Scientist: The target is bacterial 3-hydroxydecanoyl-[acyl-carrier-protein] dehydratase.

Target sequence: MFGPGNAQLPVSNMLMLDRITKITDDSGKYSKGEIIGELDINPDLWFFQCHFPGDPVMPGCLGLDAMWQMVGFFLAWIGNPGHGRALGVGEVKFTGQVLPSAKKITYRIDMRRVISRKLVLGVADGSVELDGREIYLAKNLQVGLFTSTDHF

Starting minibinder sequence: HLTLLELLLMAAEDFVESMRRRAPEVARILRAKGFTARFESSIRPNDDDSVTFKAAMVFEDPDGELSYELFVQ

Co-folded model of the target and the binder:
Amino acid sequence: MFGPGNAQLPVSNMLMLDRITKITDDSGKYSKGEIIGELDINPDLWFFQCHFPGDPVMPGCLGLDAMWQMVGFFLAWIGNPGHGRALGVGEVKFTGQVLPSAKKITYRIDMRRVISRKLVLGVADGSVELDGREIYLAKNLQVGLFTSTDHF
Amino acid sequence: HLTLLELLLMAAEDFVESMRRRAPEVARILRAKGFTARFESSIRPNDDDSVTFKAAMVFEDPDGELSYELFVQ
């Protein structure tokens, strides 16, 4: 990712996730829904070329962004209109990083609850596994759905 | 040469700053829907060289005890 004027627009919601391999509304840690996704890793991925020269590593924020996108996808999948927007995360623990030698990242989302009041809100826990090891653990990922009228 | 801890701290700081830059817009939308709203963040390195952080809008529905328990920390 380069500086201003590089308009790689955020199709990032698709670029950080190669496939969803599981989506349910009744399994997962809280029996309220589970989403599993995967990203295949190889040294030619674009972010390794610029982040950082001589020390290539996947930016940590891309994994979090993918997890929020998965929560937003779940909210749409169960039938809610609108566009997801990340509202935050209650706690994240970073314990490792993704190097070009990695093979695959697995994202796991466990839905805690969906609240439908003045705002449609999804709250979930998430993790990123690298070749079988958890490297990111997130608690209380929060995504709200907003219509075009709200965003105006 | 950056250490793992330095890289993880940089990632956490960049992430928190990105959320902080977006927070006023999100807060405006939440307030228009009747919520209170404020942004909270923290970053903490741990003894095992991992990094823990948070970055969240803290928002509450003042009329409803319904579901606002804070989606936050």

All structures and binding effects discussed here are predicted by computation, not measured.

What does Ile29Leu do in the binder's first helix, where isoleucine rests against target Phe146?

Colleague: It brings a large predicted gain, and this mutant becomes the parent sequence. Leucine keeps Phe146 and also reaches target Arg85, so its shape probably fits better. Contacts also appear farther away, at binder Ala56, Tyr68 and Phe71.

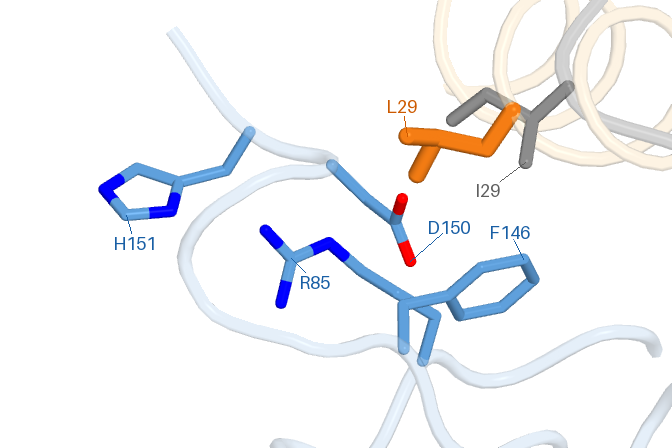
Ile29Leu, with the old side chain in gray, the new in orange, and target Arg85, Phe146, Asp150 and His151 in blue. Here and below, any dashes link polar atoms that lie close in one sampled model; the text counts only contacts that most of the models share.

Scientist: In the same helix, Phe15 touches target Cys61, Leu64, Trp68 and Val89. What about Phe15Leu?

Colleague: Predicted binding is about the same, so the parent sequence stays. Leucine retains only Cys61 and Leu64, suggesting that the ring's extra reach is dispensable.

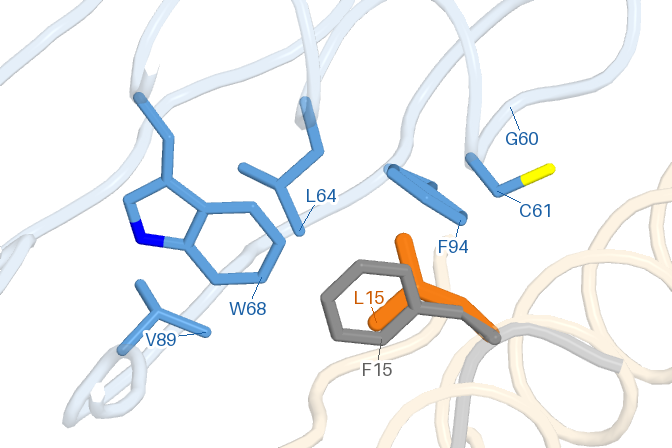
Phe15Leu beside target Cys61, Leu64, Trp68 and Val89.

Scientist: Suppose Leu4Pro and Leu30Ala in the first helix come with Phe53Met in the second strand.

Colleague: Binder Leu4 meets target Gln97, Leu30 meets target Phe146, and Phe53 lies against target Leu64, Val92 and Phe94. The result is a large predicted loss. Proline and alanine hardly reach their partners, while methionine trades Leu64 for target Val89. Proline may disturb the helix and alanine may leave a gap, but no substitution can be singled out.

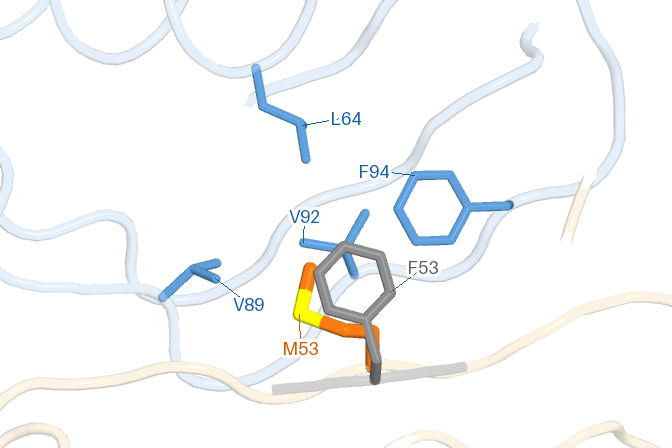
Phe53Met among target Leu64, Val89, Val92 and Phe94.

Scientist: How do Ala11Glu in the first helix and Ala55Leu in the second strand fare together?

Colleague: Binder Ala11 touches target Phe94, and Ala55 forms a backbone hydrogen bond with target Val89. This mutant shows a predicted loss. Glutamate meets target Pro59 and bonds to the Gly60 backbone; leucine keeps its backbone bond and contacts target Trp68 and Val89. Burying a charge or crowding neighbors could outweigh these additions, and binder Met10, Phe15 and Ala56 do lose contacts.

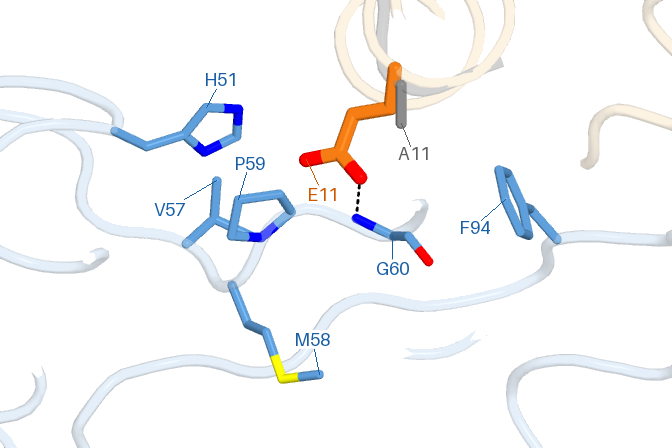
Ala11Glu near target Pro59, Gly60 and Phe94.

Scientist: Second-strand Ala56 sits against target Gly88, and binder loop residue Glu65 grazes target Arg117. What comes of Ala56Ile with Glu65Gln?

Colleague: The prediction hardly moves, and neither is kept. Isoleucine adds target Val89 and Gln142, while glutamine has no lasting partner. Contacts lost at binder Leu66, Tyr68 and Phe71 may offset the added packing.

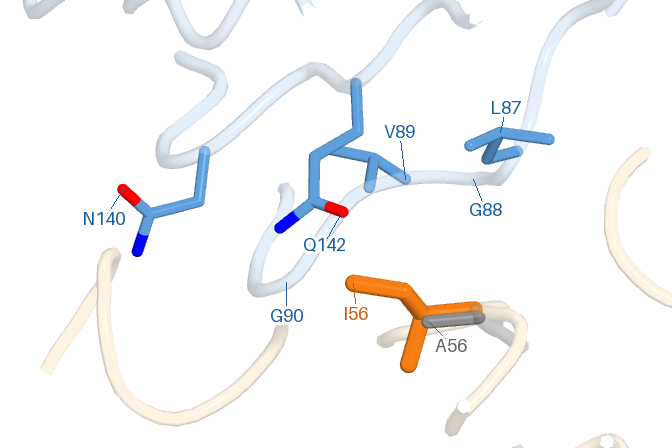
Ala56Ile with target Gly88, Val89 and Gln142.

Scientist: Farther along that strand, Phe59 nestles against target Leu87, Leu119 and Leu121. What happens with Phe59Tyr?

Colleague: There is a predicted gain, making this the new parent sequence. Tyrosine leaves those leucines to contact target Gln142 and hydrogen-bond with it. Finding a polar partner for the added hydroxyl plausibly explains the benefit. Binder Phe71 also gains a hydrogen bond from its backbone to target Arg112.

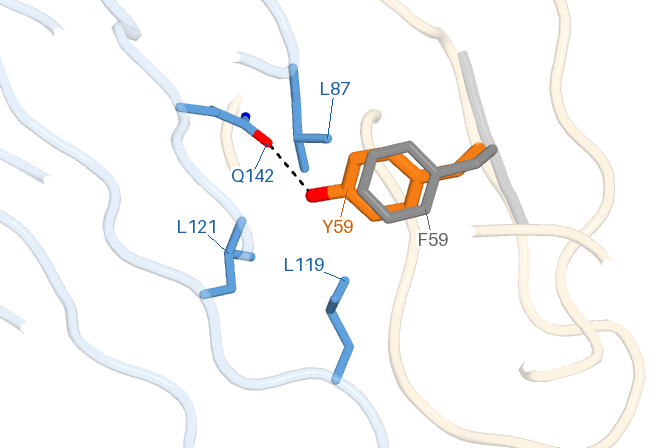
Phe59Tyr amid target Leu87, Leu119, Leu121 and Gln142.

Scientist: Consider Leu7Tyr and Ala12Met in the first helix. Leu7 touches target Val57 and Gln97, bonding to the latter through its backbone, and Ala12 touches target Phe94.

Colleague: Together they give a predicted loss. Both keep their neighbors, but the Gln97 bond disappears, as do bonds from binder His1 and Leu2 to target Asp55. The extra bulk may displace the binder's N-terminus.

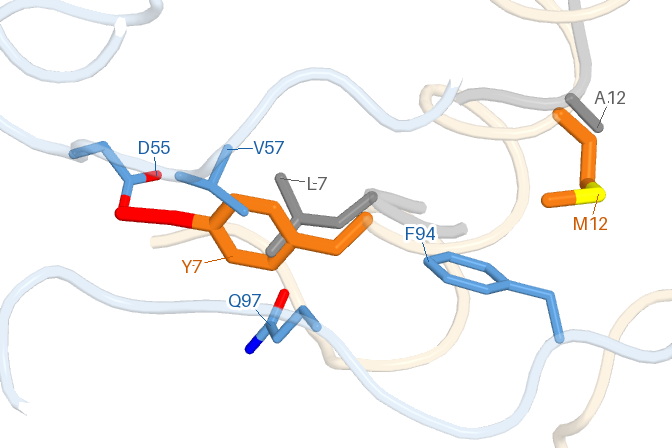
Leu7Tyr and Ala12Met with target Asp55, Val57, Phe94 and Gln97.

Scientist: And Leu8Ala and Leu29Ser in that helix, plus Phe53Asn in the second strand?

Colleague: Binder Leu8 spans target Phe94 through Gln97, Leu29 meets target Arg85, Phe146 and His151, and Phe53 covers target Leu64, Val92 and Phe94. A predicted loss follows. Alanine only brushes Phe94, serine retains just Phe146, and asparagine keeps only the backbone bond to Val92. Thinning several hydrophobic contacts at once may be responsible, though their shares are unknown.

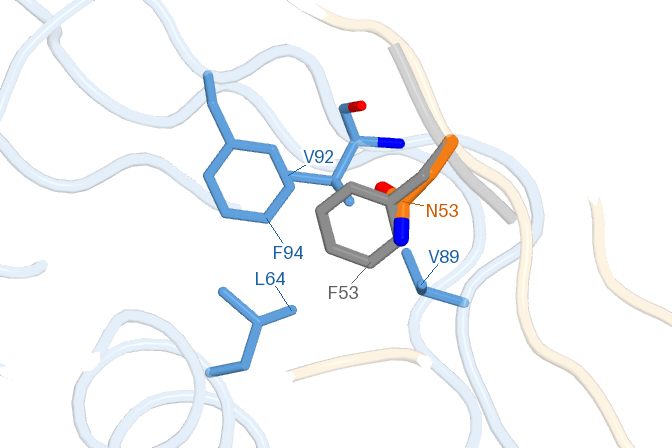
Phe53Asn facing target Leu64, Val89, Val92 and Phe94.

Scientist: What if Leu8Asn alone replaces that leucine along target Phe94 through Gln97?

Colleague: Predicted binding holds level, and the parent sequence is unchanged. Asparagine still touches Phe94 and hydrogen-bonds to its backbone and to Gln97, while binder Leu7 lets go of Gln97. The polar bonds seem to make up for the lost packing.

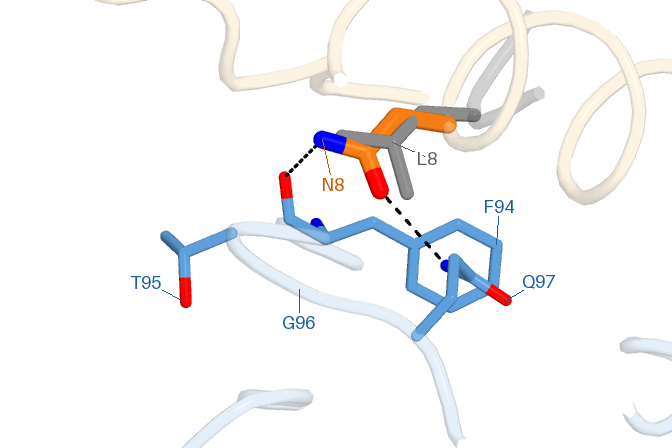
Leu8Asn alongside target Phe94, Thr95, Gly96 and Gln97.

Scientist: Now combine Leu8Asn with Thr52Gln in the second strand and Phe71Ala in the second helix.

Colleague: Binder Leu8 covers that same stretch, and Thr52 touches target Glu91. Phe71 lies on target Arg113, Leu121 and Val123, with its backbone bonded to Arg112. The combination yields a predicted gain, and all three enter the parent sequence.

Asn8 again touches Phe94 and bonds to Gln97. Gln52 hydrogen-bonds to Glu91 and contacts target Lys93. Ala71 merely skims the surface, but the backbones of binder Val72 and Gln73 now bond to target Arg112. Since Leu8Asn alone is neutral, glutamine's reach or a resettled tail may be what helps.

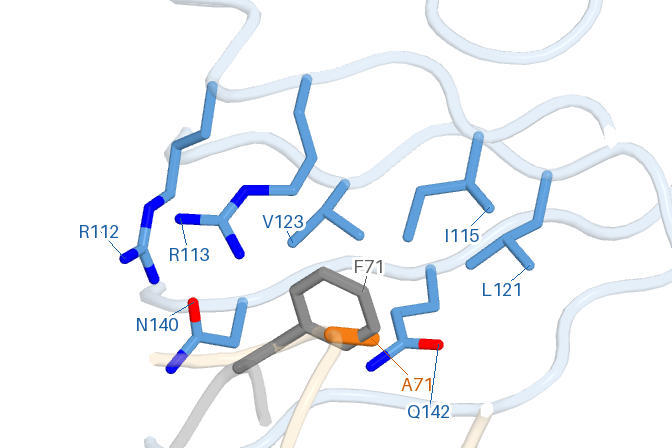
Phe71Ala near target Arg112, Arg113, Leu121 and Val123.

Scientist: With binder Ala71 only skimming target residues such as Ile115 and Val123, what does Ala71Val do?

Colleague: It makes no appreciable predicted difference, so alanine stays. Valine settles against both, but binder Val72 loses its backbone bond to target Arg112, perhaps an even trade.

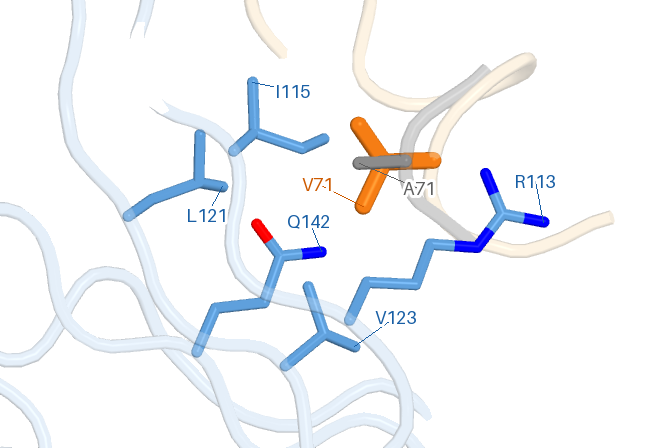
Ala71Val beside target Ile115, Leu121 and Val123.

Scientist: First-helix Lys33 hydrogen-bonds with target Lys118, touches Leu119 and Phe146, and forms a salt bridge with Asp150. How about Lys33Arg?

Colleague: Neither a gain nor a loss is predicted, and lysine is retained. Arginine gives up the salt bridge but still bonds to the Lys118 backbone and contacts Leu119 and Phe146. Either long, basic side chain apparently serves.

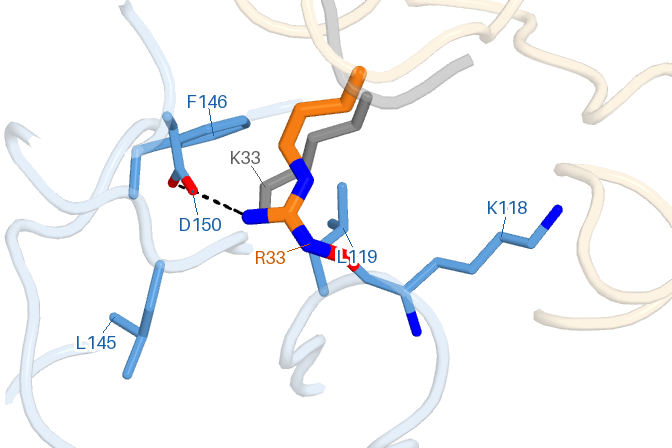
Lys33Arg with target Lys118, Leu119, Phe146 and Asp150.

Scientist: Glu25, in the same helix, makes a salt bridge with target Arg85. What follows from Glu25Gln?

Colleague: Modelled binding is essentially unchanged, and glutamate stays. Glutamine makes no persistent target contact, so the bridge probably contributes little, as is common when water competes for the charges.

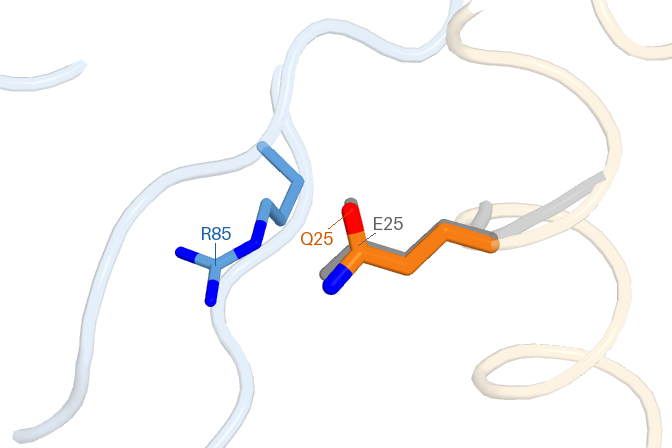
Glu25Gln opposite target Arg85.

Scientist: And Met10Ala, where the first helix leans on target Phe52?

Colleague: This mutant is predicted to match the parent sequence, which stands. Alanine still reaches Phe52, suggesting that methionine's length is unnecessary.

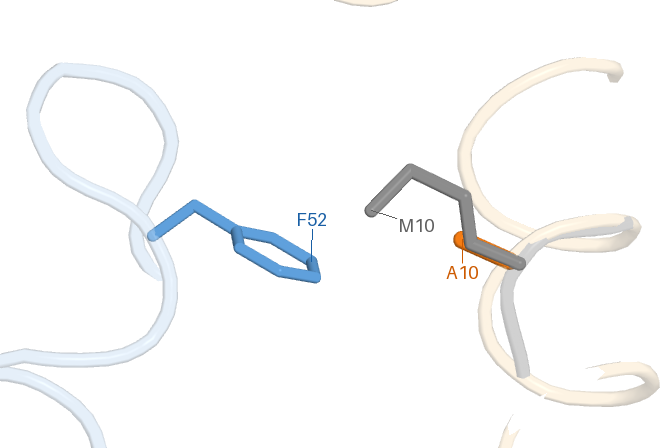
Met10Ala next to target Phe52.

Scientist: Take Phe53Tyr in the second strand, Asp61Arg in the following loop and Ala71Leu in the second helix.

Colleague: Binder Phe53 contacts target Leu64, Val92 and Phe94, Asp61 has a salt bridge with target Lys118, and Ala71 makes only glancing contacts. The predicted loss is large. Tyrosine keeps the same partners and leucine reaches target Ile115 and Val123, but arginine finds no stable partner, and binder Lys33 loses some contacts. Repulsion from Lys118 is a plausible cause, although a buried tyrosine hydroxyl or leucine's bulk could also contribute.

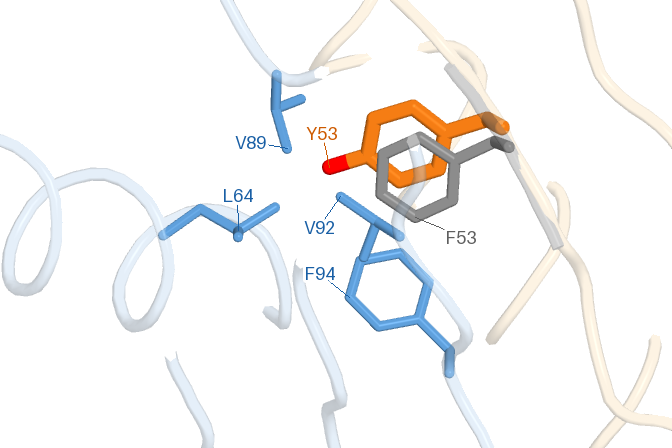
Phe53Tyr against target Leu64, Val89, Val92 and Phe94.

Scientist: What about first-helix Phe15Leu together with second-strand Phe53Ala?

Colleague: Both rings touch target Leu64. Binder Phe15 also meets target Cys61, Trp68 and Val89, and Phe53 meets target Val92 and Phe94. The pair produces a predicted gain and is carried forward.

Leu15 now contacts target Leu64, Trp68 and Phe94, while Ala53 keeps only its backbone bond to Val92. Binder Asn8 adds a bond to the Phe94 backbone. Phe15Leu alone is neutral in an earlier parent sequence, so alanine may make room for leucine to reach Phe94, but no mutant isolates Phe53Ala.

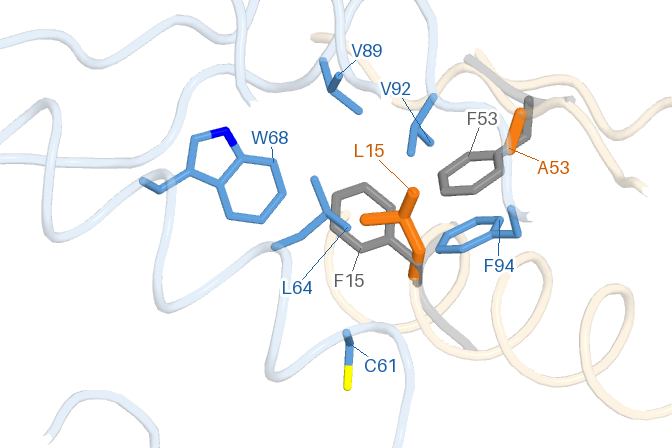
Phe15Leu and Phe53Ala among target Leu64, Trp68, Val92 and Phe94.

Scientist: Which sequence comes out best overall?

Colleague: That mutant does, with a large predicted gain over the start. It carries Leu8Asn, Phe15Leu, Ile29Leu, Thr52Gln, Phe53Ala, Phe59Tyr and Phe71Ala, and its interface is modelled with confidence.

Final sequence: HLTLLELNLMAAEDLVESMRRRAPEVARLLRAKGFTARFESSIRPNDDDSVQAKAAMVYEDPDGELSYELAVQ

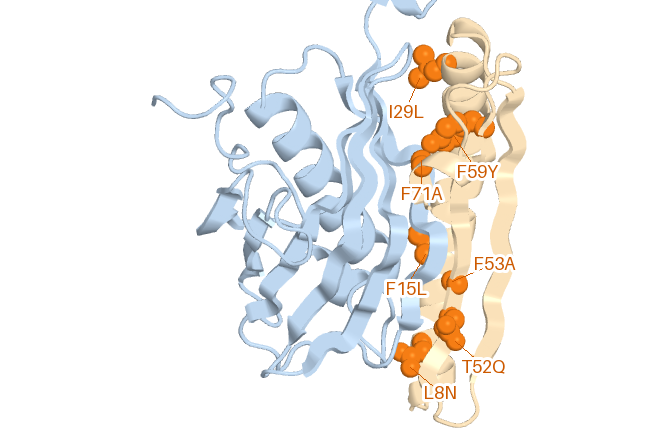
The final complex, with the target in pale blue, the binder in pale orange and side chains that differ from the start as orange spheres.

Scientist: So what does this target want from a binder?

Colleague: The predictions favor a strand that pairs backbone to backbone with the target, joining binder positions 51, 53, 55 and 57 to target Phe94, Val92, Val89 and Leu87. Beside it, a helix covers hydrophobic target residues Leu64, Trp68, Phe94 and Phe146.

The clearest side-chain preferences are leucine at binder position 29, against target Arg85 and Phe146, and tyrosine at 59, bonding to target Gln142. Binder Leu15 with Ala53 is favored as a pair, and Asn8, Gln52 and Ala71 as a group. Binder position 33 accepts lysine or arginine, while 10 can be small and 25 uncharged.

The predicted losses all come from combined substitutions, so the warnings are less certain. They favor keeping binder positions 11, 12 and 55 small, retaining leucine at 4, 7 and 30, and leaving Asp61 facing target Lys118. They argue against proline at 4, a positive charge at 61, and methionine, asparagine or tyrosine at 53.